Designing a minibinder against a LuxR family regulator

The target is a regulatory LuxR family protein from Actinomycetes, possibly a single domain of it: MRRLGIRDRHWTAVPGKPVSGWNSLTHTEQAIAELVAQGLNNKQVAGRMYLSPHTVAHHLRQAFRKLSIASRVELTRIVIERT

The starting minibinder is: MSAAERAFLYFMRYYRMALNKGASPSEVKRAYERYNKRVERLAKDNPEEFEEFVRMIDEFWAERRKQ

The two are predicted to dock like this:
Amino acid sequence: MRRLGIRDRHWTAVPGKPVSGWNSLTHTEQAIAELVAQGLNNKQVAGRMYLSPHTVAHHLRQAFRKLSIASRVELTRIVIERT
Amino acid sequence: MSAAERAFLYFMRYYRMALNKGASPSEVKRAYERYNKRVERLAKDNPEEFEEFVRMIDEFWAERRKQ
């Protein structure tokens, strides 16, 4: 059943079509992005998720690519704006 | 055993050691260092296997989020 009148708010407030850049991230990439938005560096993120710092850096590069961004500041903005 | 699978075994040893309340700080640190070194070598020497390792990690965390 499709829910009539349901309009999800995503990154944009454009009626009818959601932007789904965030949904292209794996669960691990999303979790890493959320920790970065809290101000954690790669070593701290790695410790929280039992990853290596190299693996964290790799996931961040993939997240940047998938979101078409280039910086942690941009990533933090995206995470914060998702509320 | 593939290089990706071997790296994942190092991850699992570190993960289990980090959760083991009886492990000493030096044991946990050693397990971490071995895991980290293995992953760094894998990423440098065999990028395709490193990507497979990353998929195994993603799947591991996806499974744990169900619980």

Every structure and outcome here is a computed prediction, with no measurement of binding behind it.

1. Binder L19, in helix 1, only grazes the target's loop residue Y50. What happens with L to R at position 19? The mutation is predicted to be helpful, and this variant becomes the running best. R19 packs against Y50, probably because its long side chain can lie along the ring. Elsewhere, binder A43 meets target H54, and binder R65 gains a hydrogen bond to target H27.

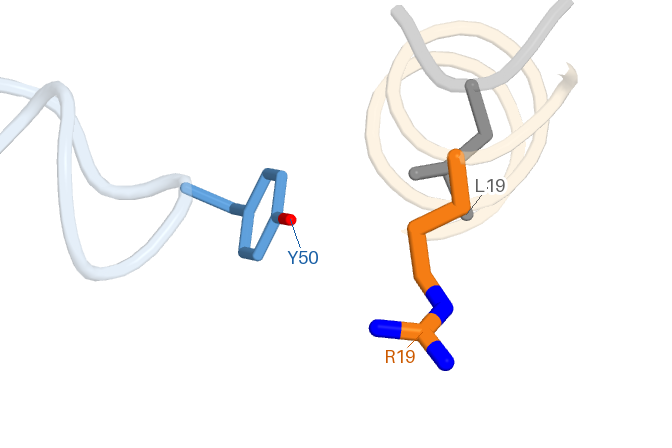
L to R at binder position 19 beside target Y50, with the old side chain gray, the new one orange and target residues blue. Throughout, dashed lines are the polar contacts of just the one model drawn; only those that persist from model to model count as bonds in the text.

2. In helix 3, binder V54 rests against target H58. How does V to G at position 54 fare? It is predicted to be very harmful, so V54 stays. The variant has no reliable placement on the target. Glycine leaves no side chain to cover the histidine and tends to loosen helices, and either effect could be responsible.

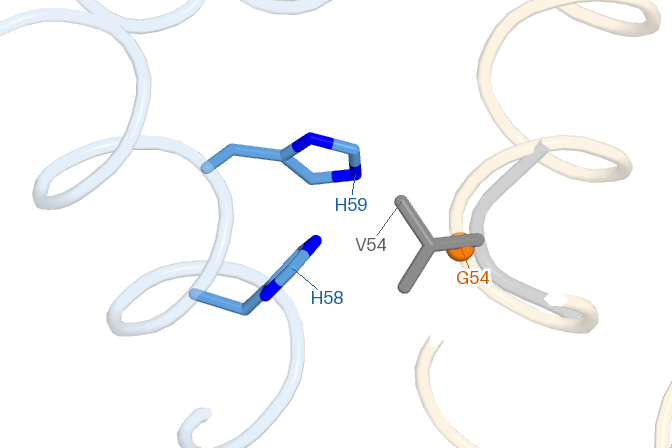
V to G at binder position 54, with target H58 and H59.

3. One turn earlier, binder E51 forms a hydrogen bond with the same target H58. What does E to R at position 51 do? The prediction is that it is very harmful, and E51 is kept. No convincing complex emerges. Glutamate can accept a hydrogen bond from histidine, whereas arginine is a positively charged donor and probably a poor substitute.

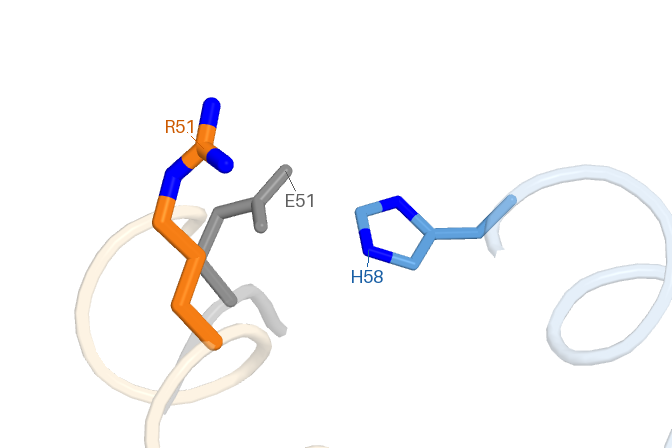
E to R at binder position 51, with target H58.

4. What if the binder's hydrogen-bonding partner for target H58 is instead replaced through E to G at position 51? This is predicted to be harmful, though less so than arginine, and the running best stands. The binding arrangement is again uncertain. Together, the two variants suggest that the glutamate's bond is valuable and that a bulky positive group adds a further penalty.

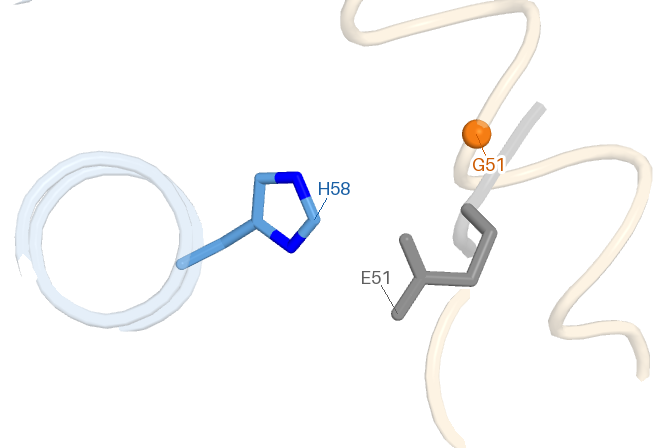
E to G at binder position 51, with target H58.

5. Binder A43, in helix 2, sits against target H54. What comes of A to Q at position 43? A harmful effect is predicted, so alanine remains. The variant cannot be placed with confidence, perhaps because this close approach leaves too little room for glutamine.

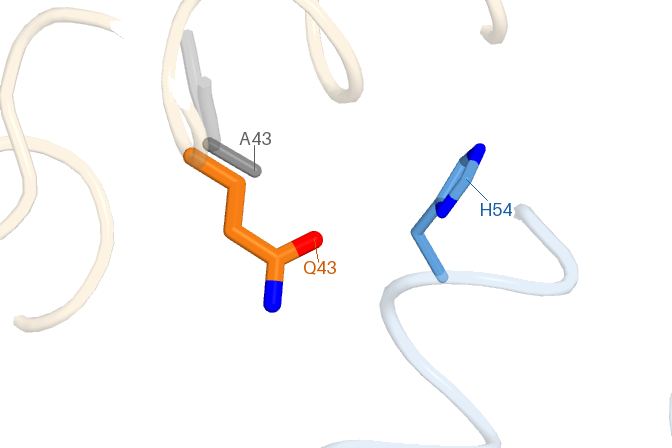
A to Q at binder position 43, with target H54.

6. Binder Y14 in helix 1 touches target Y50, while binder F50 in helix 3 lies against target H54 and H58. What follows from pairing Y to N at position 14 with F to L at position 50? The pair is predicted to be very harmful and is dropped. No dependable binding arrangement remains. Losing aromatic rings at two separate patches is a plausible cause, but the damage cannot be divided between the mutations.

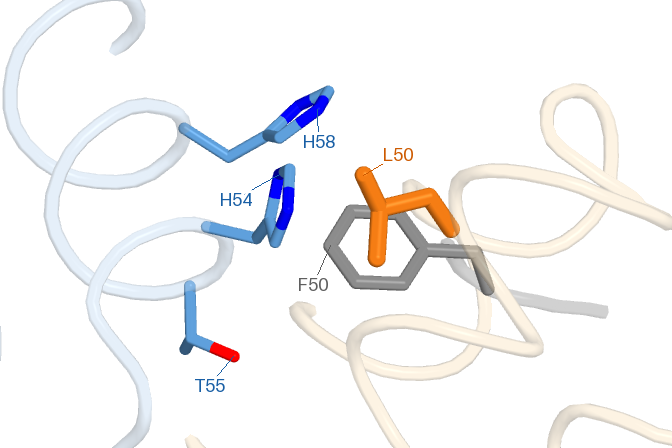
F to L at binder position 50, with target H54, T55 and H58.

7. How does the binder respond when only its contact with target H54 and H58 is changed, by F to I at position 50? The mutation is predicted to be harmful, and F50 is retained. Where the variant would sit is unclear. Isoleucine is still hydrophobic, which suggests that spanning two histidines calls for the reach or flat face of phenylalanine.

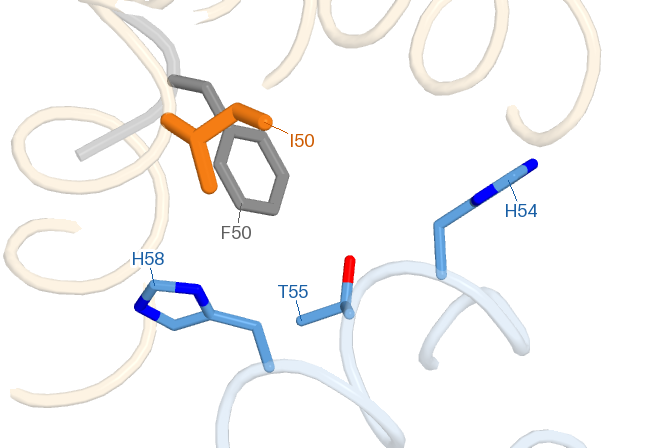
F to I at binder position 50, with target H54, T55 and H58.

8. Binder R19 lies on target Y50. Binder Y35, in helix 2, contacts target L51 and S52 and hydrogen bonds to the S52 backbone. What is the effect of R to I at position 19 together with Y to K at position 35? Together they are predicted to be very harmful, and neither is carried forward. The variant finds no trustworthy fit. Both mutations alter residues facing the same target loop, and either or both could be at fault.

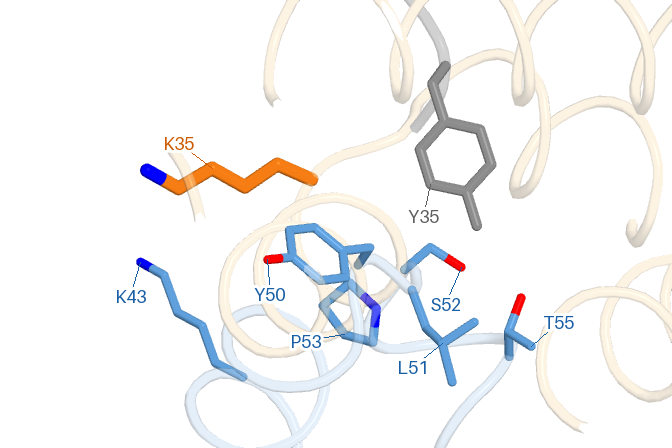
Y to K at binder position 35, laid onto the earlier design's pose, with target K43, Y50, L51, S52, P53 and T55.

9. Binder R19 still packs against target Y50. Where does R to Q at position 19 lead? It is predicted to be harmful, leaving arginine in place. Q19 forms a hydrogen bond with Y50, but binder R65 loses its bond to target H27. Arginine's length and flat, charged tip may suit the ring better than either glutamine or the original leucine. A new hydrogen bond does not guarantee a better design.

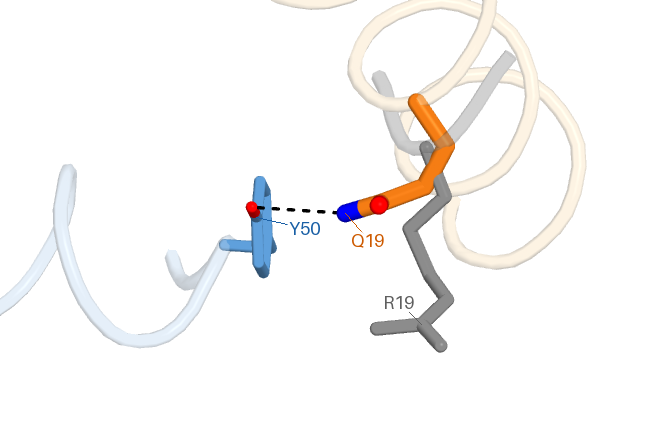
R to Q at binder position 19, with target Y50.

10. Binder I57, in helix 3, nestles against target L51. What should we expect from I to L at position 57? Very harmful is the predicted verdict, so I57 stays. No well-defined complex is found. The two side chains are the same size but branch at different points, so the fit here probably depends on shape.

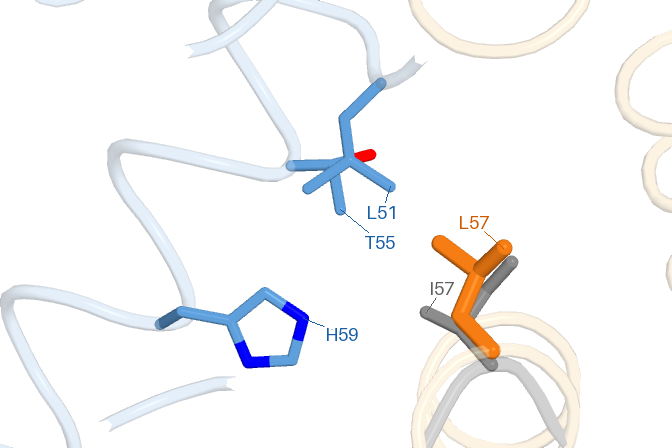
I to L at binder position 57, with target L51, T55 and H59.

11. Near the end of helix 3, binder R65 both packs against target H27 and hydrogen bonds to it. How does R to F at position 65 turn out? This mutation is predicted to be helpful and joins the running best. F65 gives up the hydrogen bond but keeps the H27 contact and also reaches target A31. Covering the histidine and a small nonpolar neighbor with a ring appears to be worth more than the polar link.

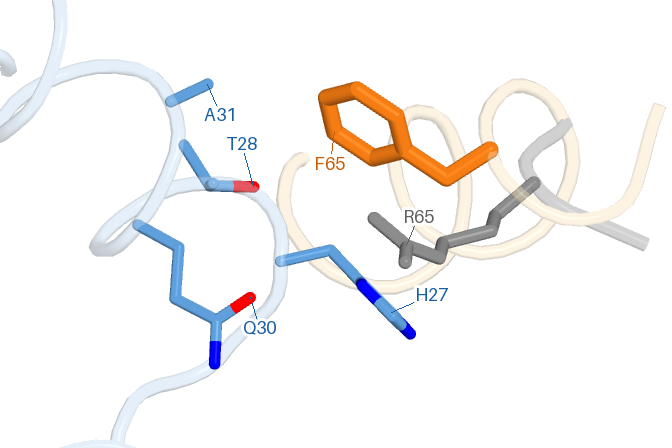
R to F at binder position 65, with target H27, T28, Q30 and A31.

12. One turn back, binder W61 touches target T28, M49 and Y50. What does W to Y at position 61 bring? A helpful change is predicted, and the running best now carries Y61. The tyrosine loses the Y50 contact, keeps T28 and M49, and forms a hydrogen bond to the M49 backbone. Its hydroxyl likely anchors the ring at the edge of the target loop.

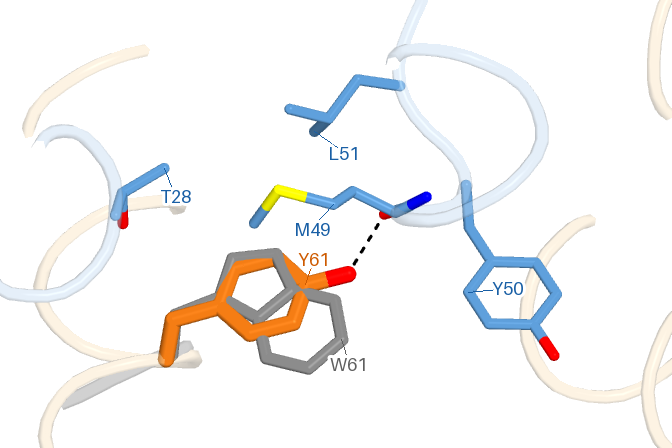
W to Y at binder position 61, with target T28, M49, Y50 and L51.

13. Binder V39, in helix 2, merely brushes target S52 and T55. What happens with V to A at position 39? The variant is set aside, since the mutation is predicted to be very harmful. A39 brushes the same two residues, so the contacts do not explain the result. Valine may fill space that supports the binder's own helices.

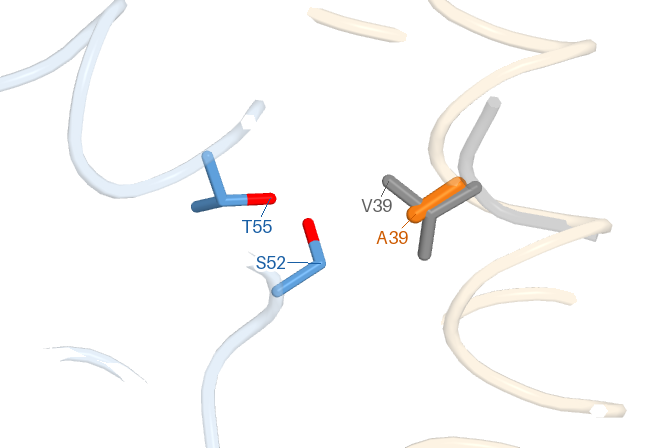
V to A at binder position 39, with target S52 and T55.

14. Binder F11, in helix 1, packs against target Y50, while binder Y61 contacts target T28 and M49 and bonds to the M49 backbone. How does F to E at position 11 fare alongside Y to F at position 61? The combination is predicted to be very harmful, and the running best is unchanged. E11 only skims target Y50 and L51, and binder R19 loses its hold on Y50. F61 keeps T28 and M49 and adds target L51, but lacks the hydrogen bond. Weaker packing around Y50 and the missing hydroxyl may both contribute.

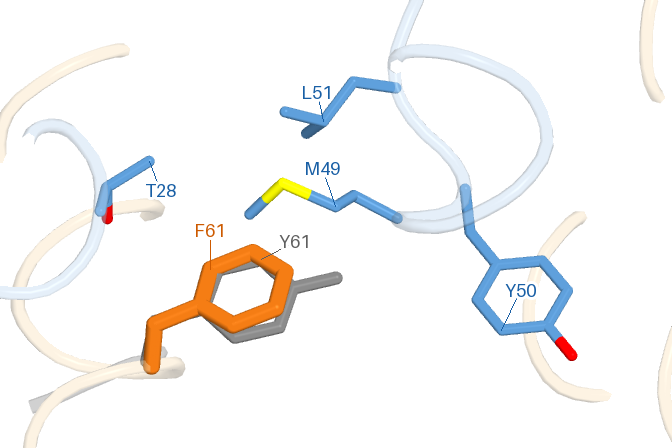
Y to F at binder position 61, with target T28, M49, Y50 and L51.

15. Binder F53, in helix 3, makes only faint contact with target T55. What is the result of F to M at position 53? It is predicted to be very harmful, so F53 remains. M53 touches T55 just as lightly, but binder F11 loses target Y50, binder Y61 loses target T28, and binder Y35 loses its bond to the target's S52 backbone. Losses across all three helices suggest that the phenylalanine helps hold them in position.

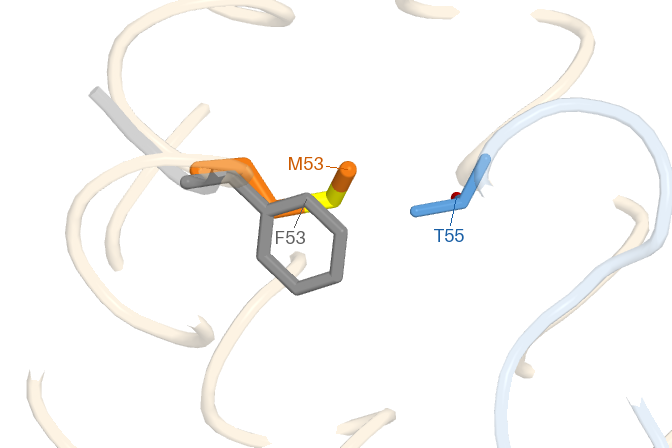
F to M at binder position 53, with target T55.

16. Binder Y35 contacts target L51 and S52 and bonds to the S52 backbone, while binder K66, near the chain's end, has no lasting target contact. What comes of Y to N at position 35 with K to S at position 66? The pair is predicted to be helpful, and both enter the running best. Neither new residue holds a steady contact. However, binder F11 gains target L51, binder N36 packs against target S52, and binder Y32 forms a hydrogen bond to the target's L51 backbone. Removing the bulky Y35 may let its neighbors settle against the loop, though neither mutation is tested alone.

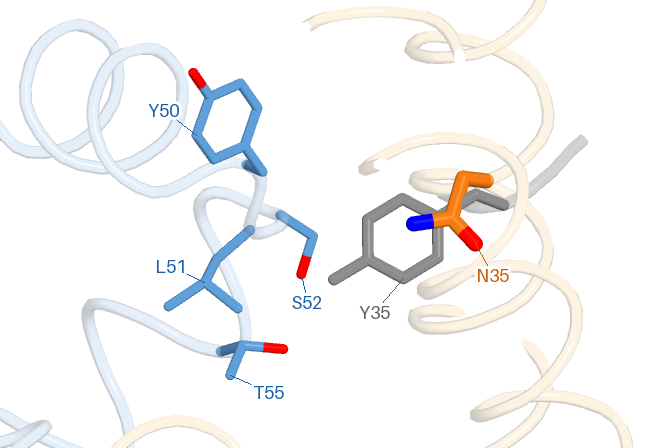
Y to N at binder position 35, with target Y50, L51, S52 and T55.

17. In this new setting, binder F53 still only grazes target T55. How does F to M at position 53 do here? The mutation is predicted to be harmful, though less severely than before, and is not kept. M53 retains the light T55 contact, while binder Y32 loses its bond to the target's L51 backbone. Both tests point to an indirect, supporting role for the ring.

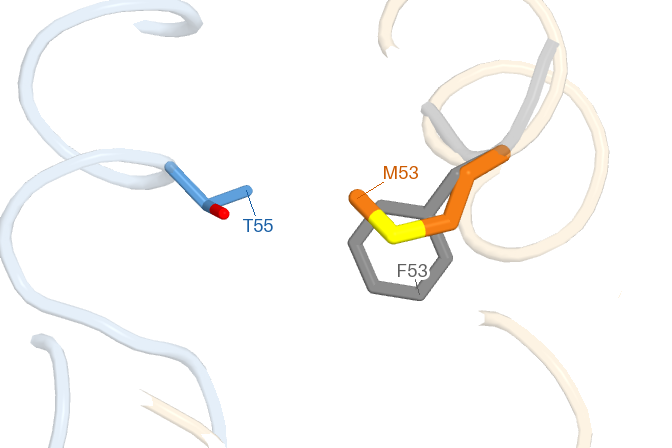
F to M at binder position 53 in the design carrying N35 and S66, with target T55.

The best design overall is variant 16, which carries R19, N35, Y61, F65 and S66. It is predicted to be a large improvement on the start, with a confidently modelled interface.

Its sequence is: MSAAERAFLYFMRYYRMARNKGASPSEVKRAYERNNKRVERLAKDNPEEFEEFVRMIDEFYAERFSQ

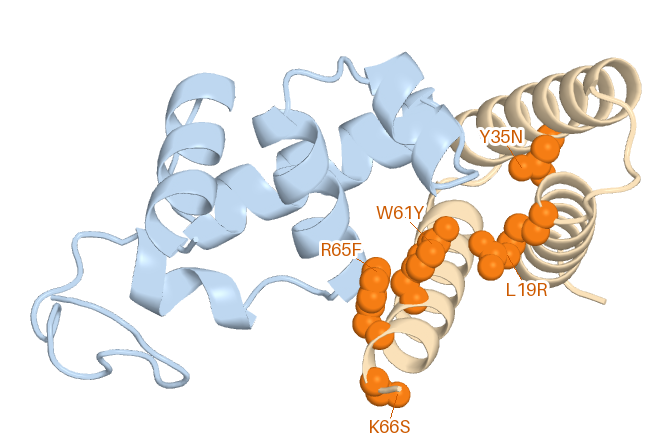
The whole final complex, with the target pale blue, the binder pale orange and the side chains that differ from the start as orange spheres.

The predictions favor a binder that surrounds the target's Y50 with aromatic and other packing side chains, here F11, Y14, Y15, A18 and R19. Arginine is the best residue tried at position 19. Along the rest of that loop, binder F11 and I57 meet target L51, binder Y32 bonds to its backbone, and binder N36 and V39 meet target S52. Position 35 needs no direct contact.

At the target's H54 and H58, the predictions favor a small residue at binder position 43, phenylalanine at 50, glutamate at 51 and valine at 54. Binder D58 hydrogen bonds to target T28 and H59 in both the starting and final models, though it is never varied. Further along helix 3, the preference is for tyrosine at 61, bonding to the target's M49 backbone, and phenylalanine at 65, covering target H27 and A31.

The predictions argue against glycine at binder positions 51 or 54, arginine at 51, glutamine at 19 or 43, and isoleucine at 50. They also discourage seemingly mild replacements of binder V39, F53 and I57, where side-chain shape appears to matter even when contact with the target is light.